The target is Nlp, a putative transcriptional regulator from Gammaproteobacteria. Its binding site spans helices and loops, mixing basic side chains with polar and hydrophobic ones.

Target sequence: MADLDWHNAKIIAELRMKAQKSLRQLSEENELSPNTLAQALQRPYPKAERIIAAAIGVSPQTIWPSRYNTDGSTSRRKGKRSIAKSNPDYIAIEYKGGKK

Starting minibinder, 82 residues: SPAYEFKKREMALRREVLALLSKAVSEGSFADVKSRFLSAFEEAGDSNNLKDVAAAEDEEDLEDSIYDMGMGGLMVAKAALQ

Backbone model:
Amino acid sequence: MADLDWHNAKIIAELRMKAQKSLRQLSEENELSPNTLAQALQRPYPKAERIIAAAIGVSPQTIWPSRYNTDGSTSRRKGKRSIAKSNPDYIAIEYKGGKK
Amino acid sequence: SPAYEFKKREMALRREVLALLSKAVSEGSFADVKSRFLSAFEEAGDSNNLKDVAAAEDEEDLEDSIYDMGMGGLMVAKAALQ
Repeated sequence: MADLDWHNAKIIAELRMKAQKSLRQLSEENELSPNTLAQALQRPYPKAERIIAAAIGVSPQTIWPSRYNTDGSTSRRKGKRSIAKSNPDYIAIEYKGGKK
Repeated sequence: SPAYEFKKREMALRREVLALLSKAVSEGSFADVKSRFLSAFEEAGDSNNLKDVAAAEDEEDLEDSIYDMGMGGLMVAKAALQ
């Protein structure tokens, strides 16, 4: 599923080719914080996904098929990634290194 | 390490803020919570969080904003929800 998602570099290139914009420029045009749309590259974020996809001229499911169900609804509607769920060992590794 | 402890606190605070958001919306309304967030972030001078909160159209948009907040933004959001 994630293997079919566009690479981040492809998303950025397509935005440049189709809309002649950066993610920062697109964020600012939508009255969002400059880094907000770039968060969709890192995690499910349905609002940002719709804005990026519309600027490129495709559906969000075309760019991120792994984030959507077959009926078009988001499979990760909450848009969150629990840092503890997605990378629980990250914190433990650094903390233990500091103790020893 | 200080970085590990800071990140642990940040993640715990984010989970707490998300829970408080859900409760506040269910007990009141999205519009009330959004207004409280707008006031709090304006007072704190946090223009980026203010922009993203102002653009929020529903609770899920606020959740996405909270996911992107750093420790300072999370503390402001918590205070606004209490």

Initially, the binder's third helix lies against target L32, S33 and T36, and its fourth faces target Q39, R43, Y45, K47 and R77. All structures and binding outcomes here are computed predictions, and experiments might show something different. Each candidate adds one mutation to the working design, the best version so far.

## Candidate 1: E63→D

Problem: Binder E63, in helix 4, only grazes target K80. What is the expected effect of E63→D on binding, relative to the starting design?

Solution: Binding is likely impaired, so E63 stays. The shorter aspartate brushes target R77, and the binder shifts position. Such faint contacts do not explain the loss.

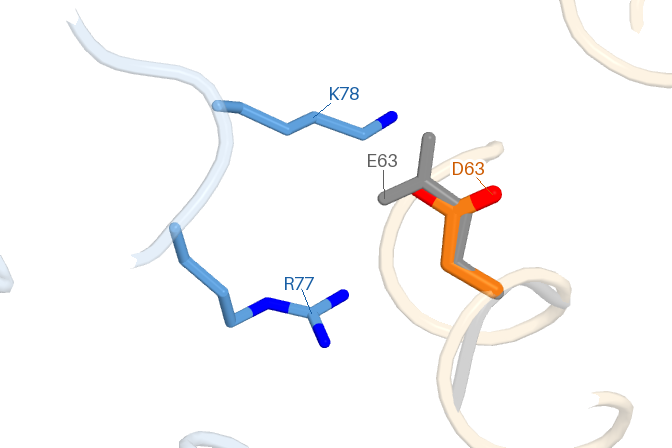
E63→D near target R77 and K78, with the old binder overlaid on the new pose, the old side chain gray, the new one orange and target residues blue. These views use one predicted model apiece and draw its polar contacts as dashes; some don't hold up in repeat predictions, and the text doesn't count them.

## Candidate 2: E57→D

Problem: Binder E57, in the loop between helices 3 and 4, makes marginal contact with target K47. Does E57→D carry a binding penalty?

Solution: No, it brings a predicted gain and joins the working design. The pose adjusts, and D57 forms a salt bridge with K47. Since the charge is unchanged, the shorter side chain probably places it better.

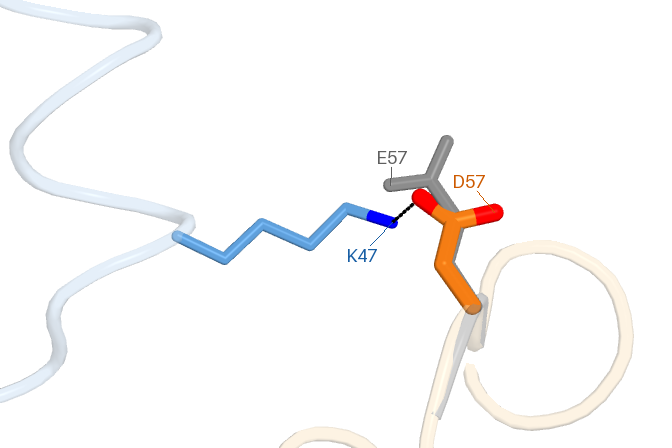
E57→D beside target K47, with the old binder overlaid on the new pose.

## Candidate 3: K51→T

Problem: Binder K51, in helix 3, rests against target L32. Does K51→T enhance binding?

Solution: No, predicted binding is diminished, and K51 remains. Threonine still meets L32, but the binder moves, and its D52 trades packing against target S33 for another hydrogen bond to it. Lysine's long hydrocarbon stem may suit the leucine better than a short, branched side chain.

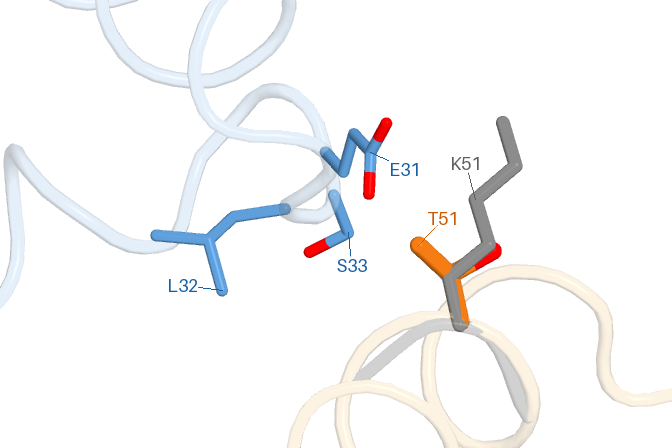
K51→T near target E31, L32 and S33, with the old binder superimposed.

## Candidate 4: D64→H

Problem: Binder D64, in helix 4, forms salt bridges with target R43 and R76, shares a backbone hydrogen bond with R43 and lies against Y45. What happens to binding with D64→H?

Solution: Predicted binding falls sharply, so D64 is retained. In the altered pose, histidine keeps only the Y45 contact. Removing a negative charge from beside two arginines is the likely cost.

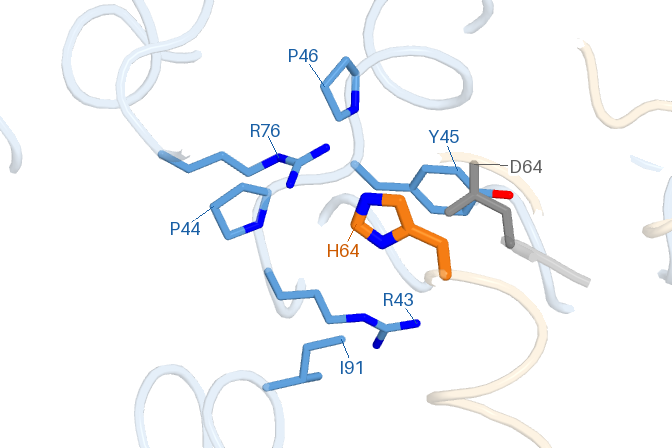
D64→H among target residues including R43, Y45 and R76.

## Candidate 5: K51→S

Problem: K51→S replaces the binder lysine that leans on target L32 with a small polar residue. Keep or toss?

Solution: Toss; predicted binding is much worse. The variant cannot be placed reliably on the target, so its contacts are unknown. Serine offers even less nonpolar surface than threonine, which may explain the larger loss.

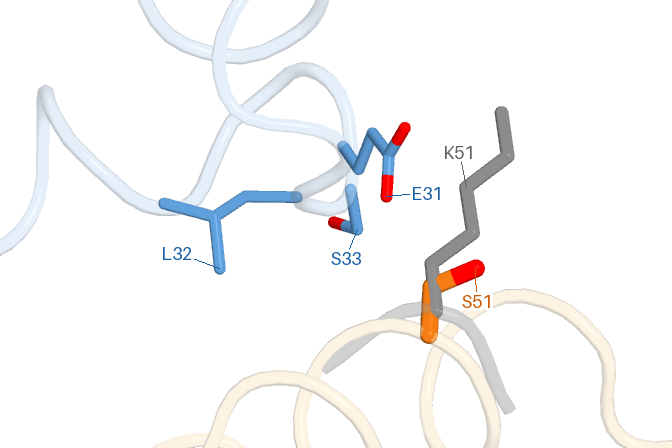
K51→S near target E31, L32 and S33.

## Candidate 6: D57→P

Problem: Binder loop residue D57 pairs with the charge of target K47. How should D57→P compare with the working design?

Solution: Binding is likely to be severely impaired, and D57 stays. No dependable bound arrangement emerges. Proline cannot form the salt bridge and also constrains the backbone, and either could be responsible.

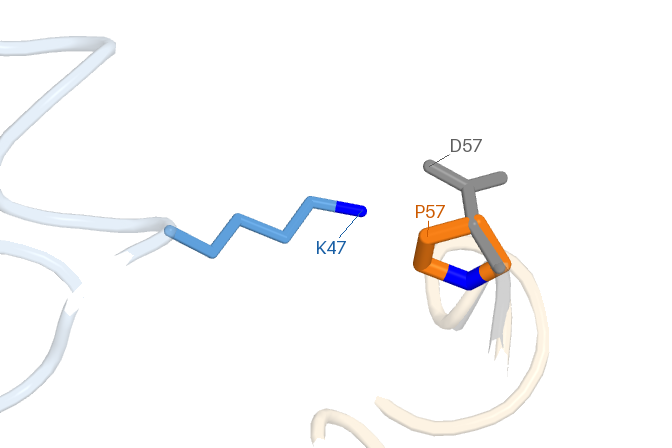
D57→P beside target K47, with the variant placed on the earlier pose.

## Candidate 7: D68→E

Problem: Binder D68, in helix 4, contacts target Q39 and forms a salt bridge with R43. Is there a binding penalty for D68→E?

Solution: Yes, a large one is predicted, and the mutation is dropped. The binder's placement becomes uncertain. Glutamate preserves the charge, so its extra methylene group may carry the carboxylate beyond where it fits.

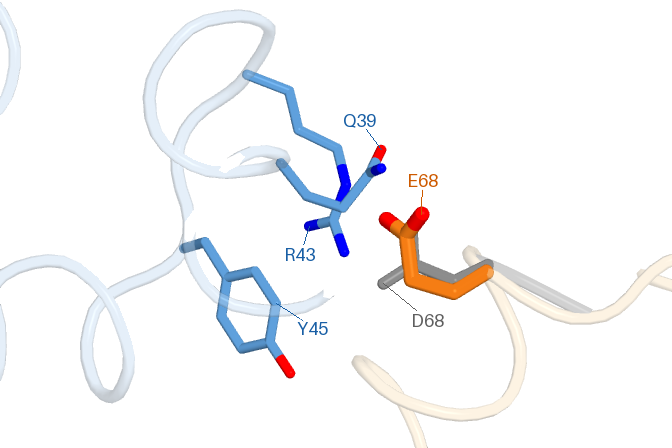
D68→E near target Q39, R43 and Y45, with the variant placed on the earlier pose.

## Candidate 8: E60→I

Problem: Binder E60, in helix 4, now lies along target R76 and forms a salt bridge with it. Is binding enhanced by E60→I?

Solution: No, modelled binding weakens, so E60 remains. Isoleucine settles against target R77, while binder E63 takes up a salt bridge with R76 and binder M11 meets target D89. These additions apparently fail to compensate for losing an acid beside this basic loop.

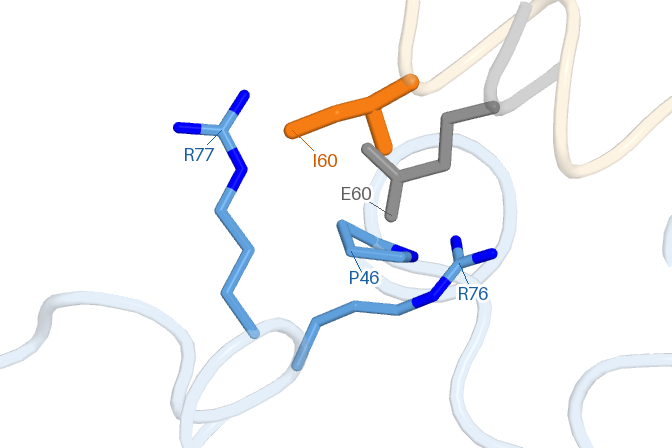
E60→I near target P46, R76 and R77.

## Candidate 9: D61→S

Problem: Binder D61, in helix 4, makes a salt bridge with target K47. If D61→S is introduced, how does binding respond?

Solution: It is expected to drop steeply, and D61 is kept. The prediction yields no trustworthy pose. A plausible reading is that K47 favors two nearby acids, and binder D57 alone is insufficient.

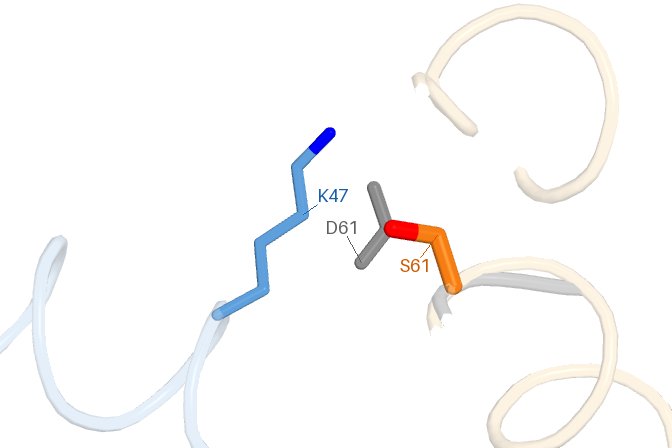
D61→S beside target K47, with the variant placed on the earlier pose.

## Candidate 10: N48→Q

Problem: Binder N48, in helix 3, sits against target S33. Should N48→Q be kept or discarded?

Solution: Discarded; computed binding worsens greatly, with no well-defined docking position. Glutamine carries the same amide one carbon farther out, which suggests that the extra reach fits poorly here.

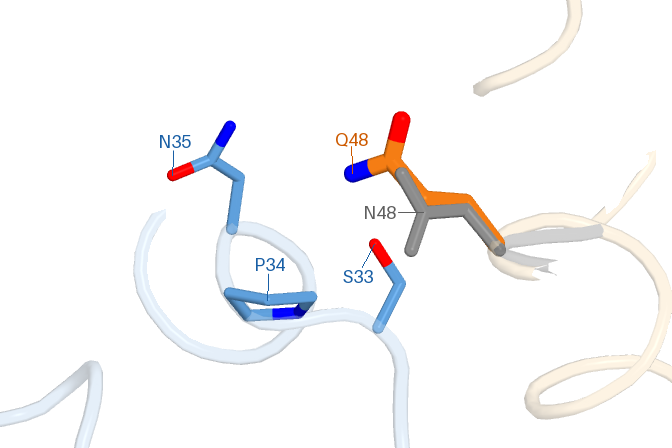
N48→Q near target S33, P34 and N35, with the variant placed on the earlier pose.

## Candidate 11: Y67→E

Problem: Binder Y67, in helix 4, presses against target R43. What binding outcome is expected for Y67→E?

Solution: Binding is likely much improved, and E67 enters the working design. The binder repositions, with glutamate still lying against R43 but forming no salt bridge. The gain may therefore come from exchanging a bulky ring for a smaller, more adaptable side chain.

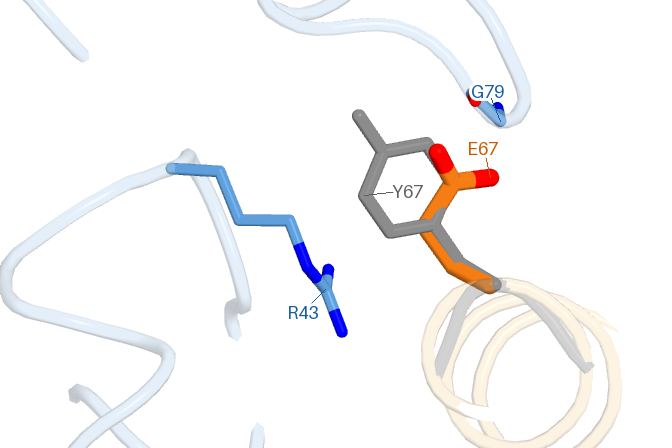
Y67→E near target R43 and G79, with the old binder superimposed.

## Candidate 12: D64→E

Problem: Binder D64 now holds target R43 through a salt bridge and a backbone hydrogen bond, and touches Y45. Does D64→E cost any binding?

Solution: Yes, the predicted penalty is heavy, so D64 stays. Glutamate keeps those interactions and adds a salt bridge to target R77, so the contacts alone do not explain the result. The pose changes, and the longer side chain may push the helix into a poorer overall fit.

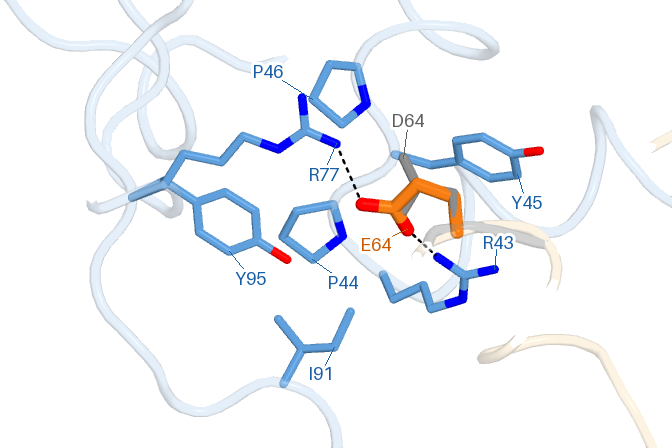
D64→E among target residues including R43, Y45 and R77, with the old binder superimposed.

## Candidate 13: E67→L

Problem: Binder E67 rests on target R43. Does E67→L strengthen binding?

Solution: No, predicted binding is essentially unaltered, and the working design keeps E67. Leucine also rests on R43, in a shifted pose where binder E63 reaches target I83. An uncharged residue doing as well suggests that the earlier gain owes more to removing tyrosine than to adding charge.

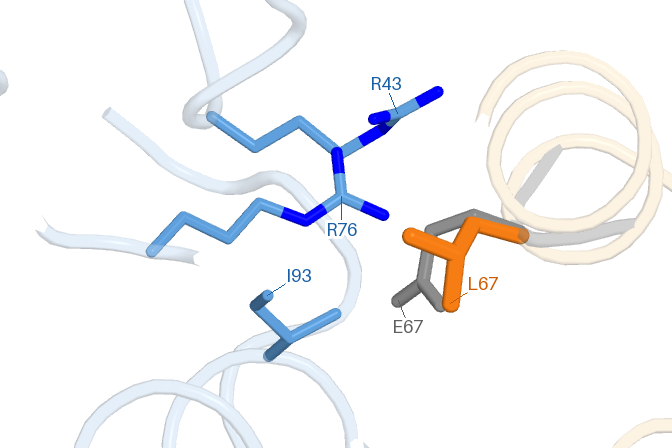
E67→L near target R43, R76 and I93, with the old binder superimposed.

## Candidate 14: A55→E

Problem: Binder A55, in helix 3, makes a backbone hydrogen bond with target K47. What does introducing A55→E do to binding?

Solution: Modelled binding decreases drastically, so A55 remains. No reliable complex is found. Although an acid near K47 looks attractive, glutamate may crowd the close backbone approach or be repelled by target E31.

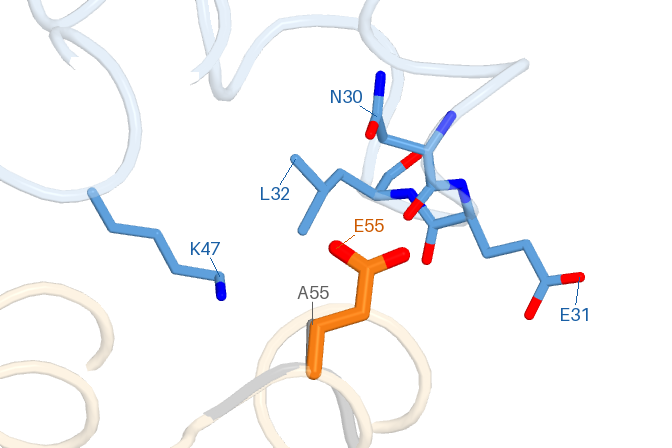
A55→E near target N30, E31, L32 and K47, with the variant placed on the earlier pose.

## Candidate 15: D52→H

Problem: Binder D52, in helix 3, nestles against target S33 and T36, hydrogen bonding to the S33 backbone and to T36. Is D52→H one to keep or toss?

Solution: Toss; expected binding is far poorer, and the pose is unresolved. A compact carboxylate can accept hydrogen bonds from a backbone amide and a hydroxyl together, an arrangement that histidine's ring probably cannot reproduce.

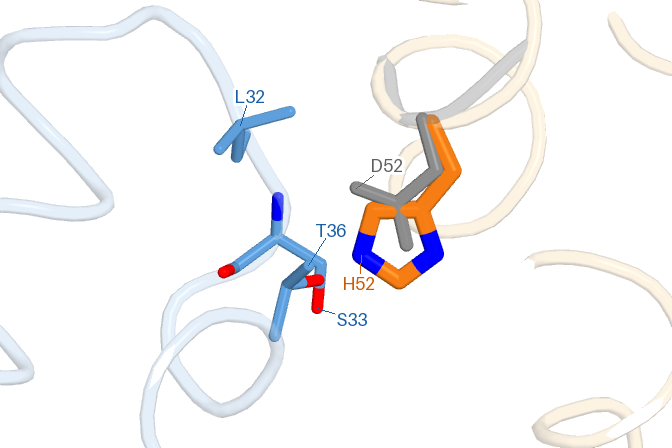
D52→H near target L32, S33 and T36, with the variant placed on the earlier pose.

## Candidate 16: S65→V

Problem: Binder S65, in helix 4, has no consistent contact with the target. How is S65→V expected to bind relative to the working design?

Solution: Likely better, and V65 is carried forward. The pose moves, and valine lightly brushes target Y45. That contact is too slight to be a full explanation, though a nonpolar side chain may better suit the aromatic neighbor or the binder's own packing.

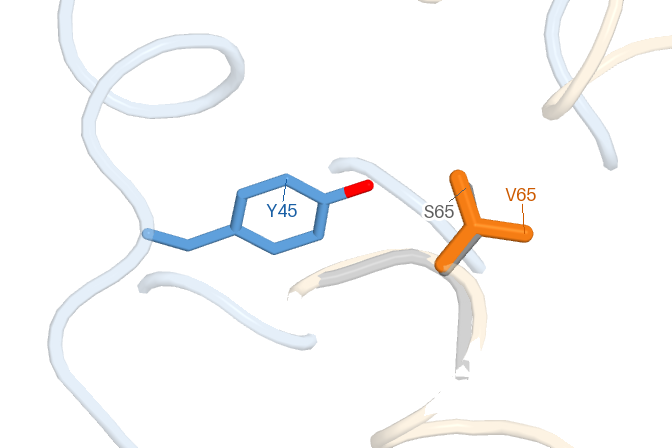
S65→V beside target Y45, with the old binder superimposed.

## Candidate 17: N48→L

Problem: Binder N48 still lies against target S33. Is there any binding penalty from N48→L?

Solution: None is predicted, and no bonus either, so N48 stays. Leucine maintains the S33 contact as the pose adjusts. It branches at the same carbon as asparagine, whereas glutamine extends farther, so length seems to matter more here than polarity.

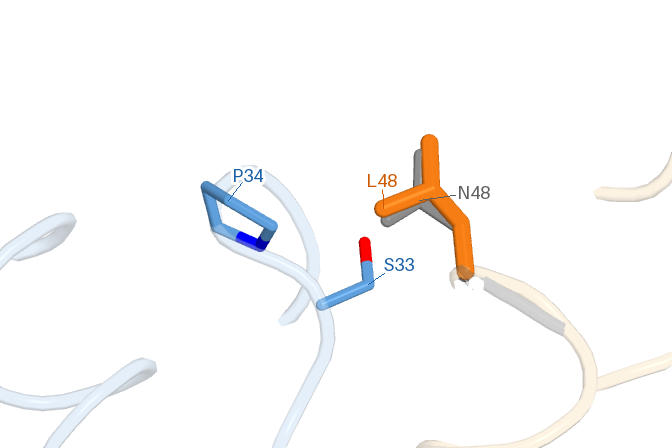
N48→L near target S33 and P34, with the old binder superimposed.

## The resulting design

The best design overall is E57→D + S65→V + Y67→E. It is predicted to bind far better than the starting design, and its interface is modelled with confidence.

Final sequence: SPAYEFKKREMALRREVLALLSKAVSEGSFADVKSRFLSAFEEAGDSNNLKDVAAADDEEDLEDVIEDMGMGGLMVAKAALQ

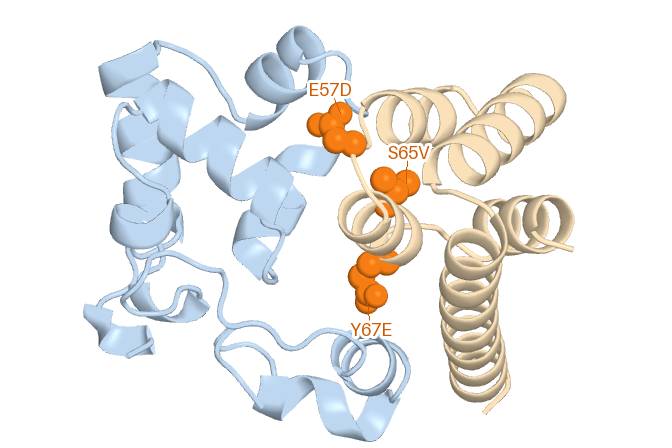
The final complex, with the target pale blue, the binder pale orange and the side chains changed by E57→D + S65→V + Y67→E as orange spheres.

## What Nlp wants from a binder

The predictions favor precisely placed acids facing the target's basic residues. In the final model, binder D57 and D61 meet target K47, binder D64 pairs with target R43 and R76, and binder D68 also pairs with R43. Aspartate outperforms glutamate at 57, 64 and 68, so reach appears to matter alongside charge. Binder E60 serves the target's basic loop, where its partner varies among R76, R77 and, finally, K78.

Along binder helix 3, the favored residues are aspartate at 52 for hydrogen bonds to target S33 and T36, a long lysine at 51 against target L32, a small alanine at 55, and asparagine or leucine at 48. In helix 4, valine is preferred to serine at 65, and glutamate or leucine to tyrosine at 67.

The predictions argue against removing the binder's interface acids, lengthening its side chains at 48, 55, 57, 64 or 68, and shortening those at 51 or 63. At this site, even a mutation that keeps the charge or adds a salt bridge can lower predicted binding.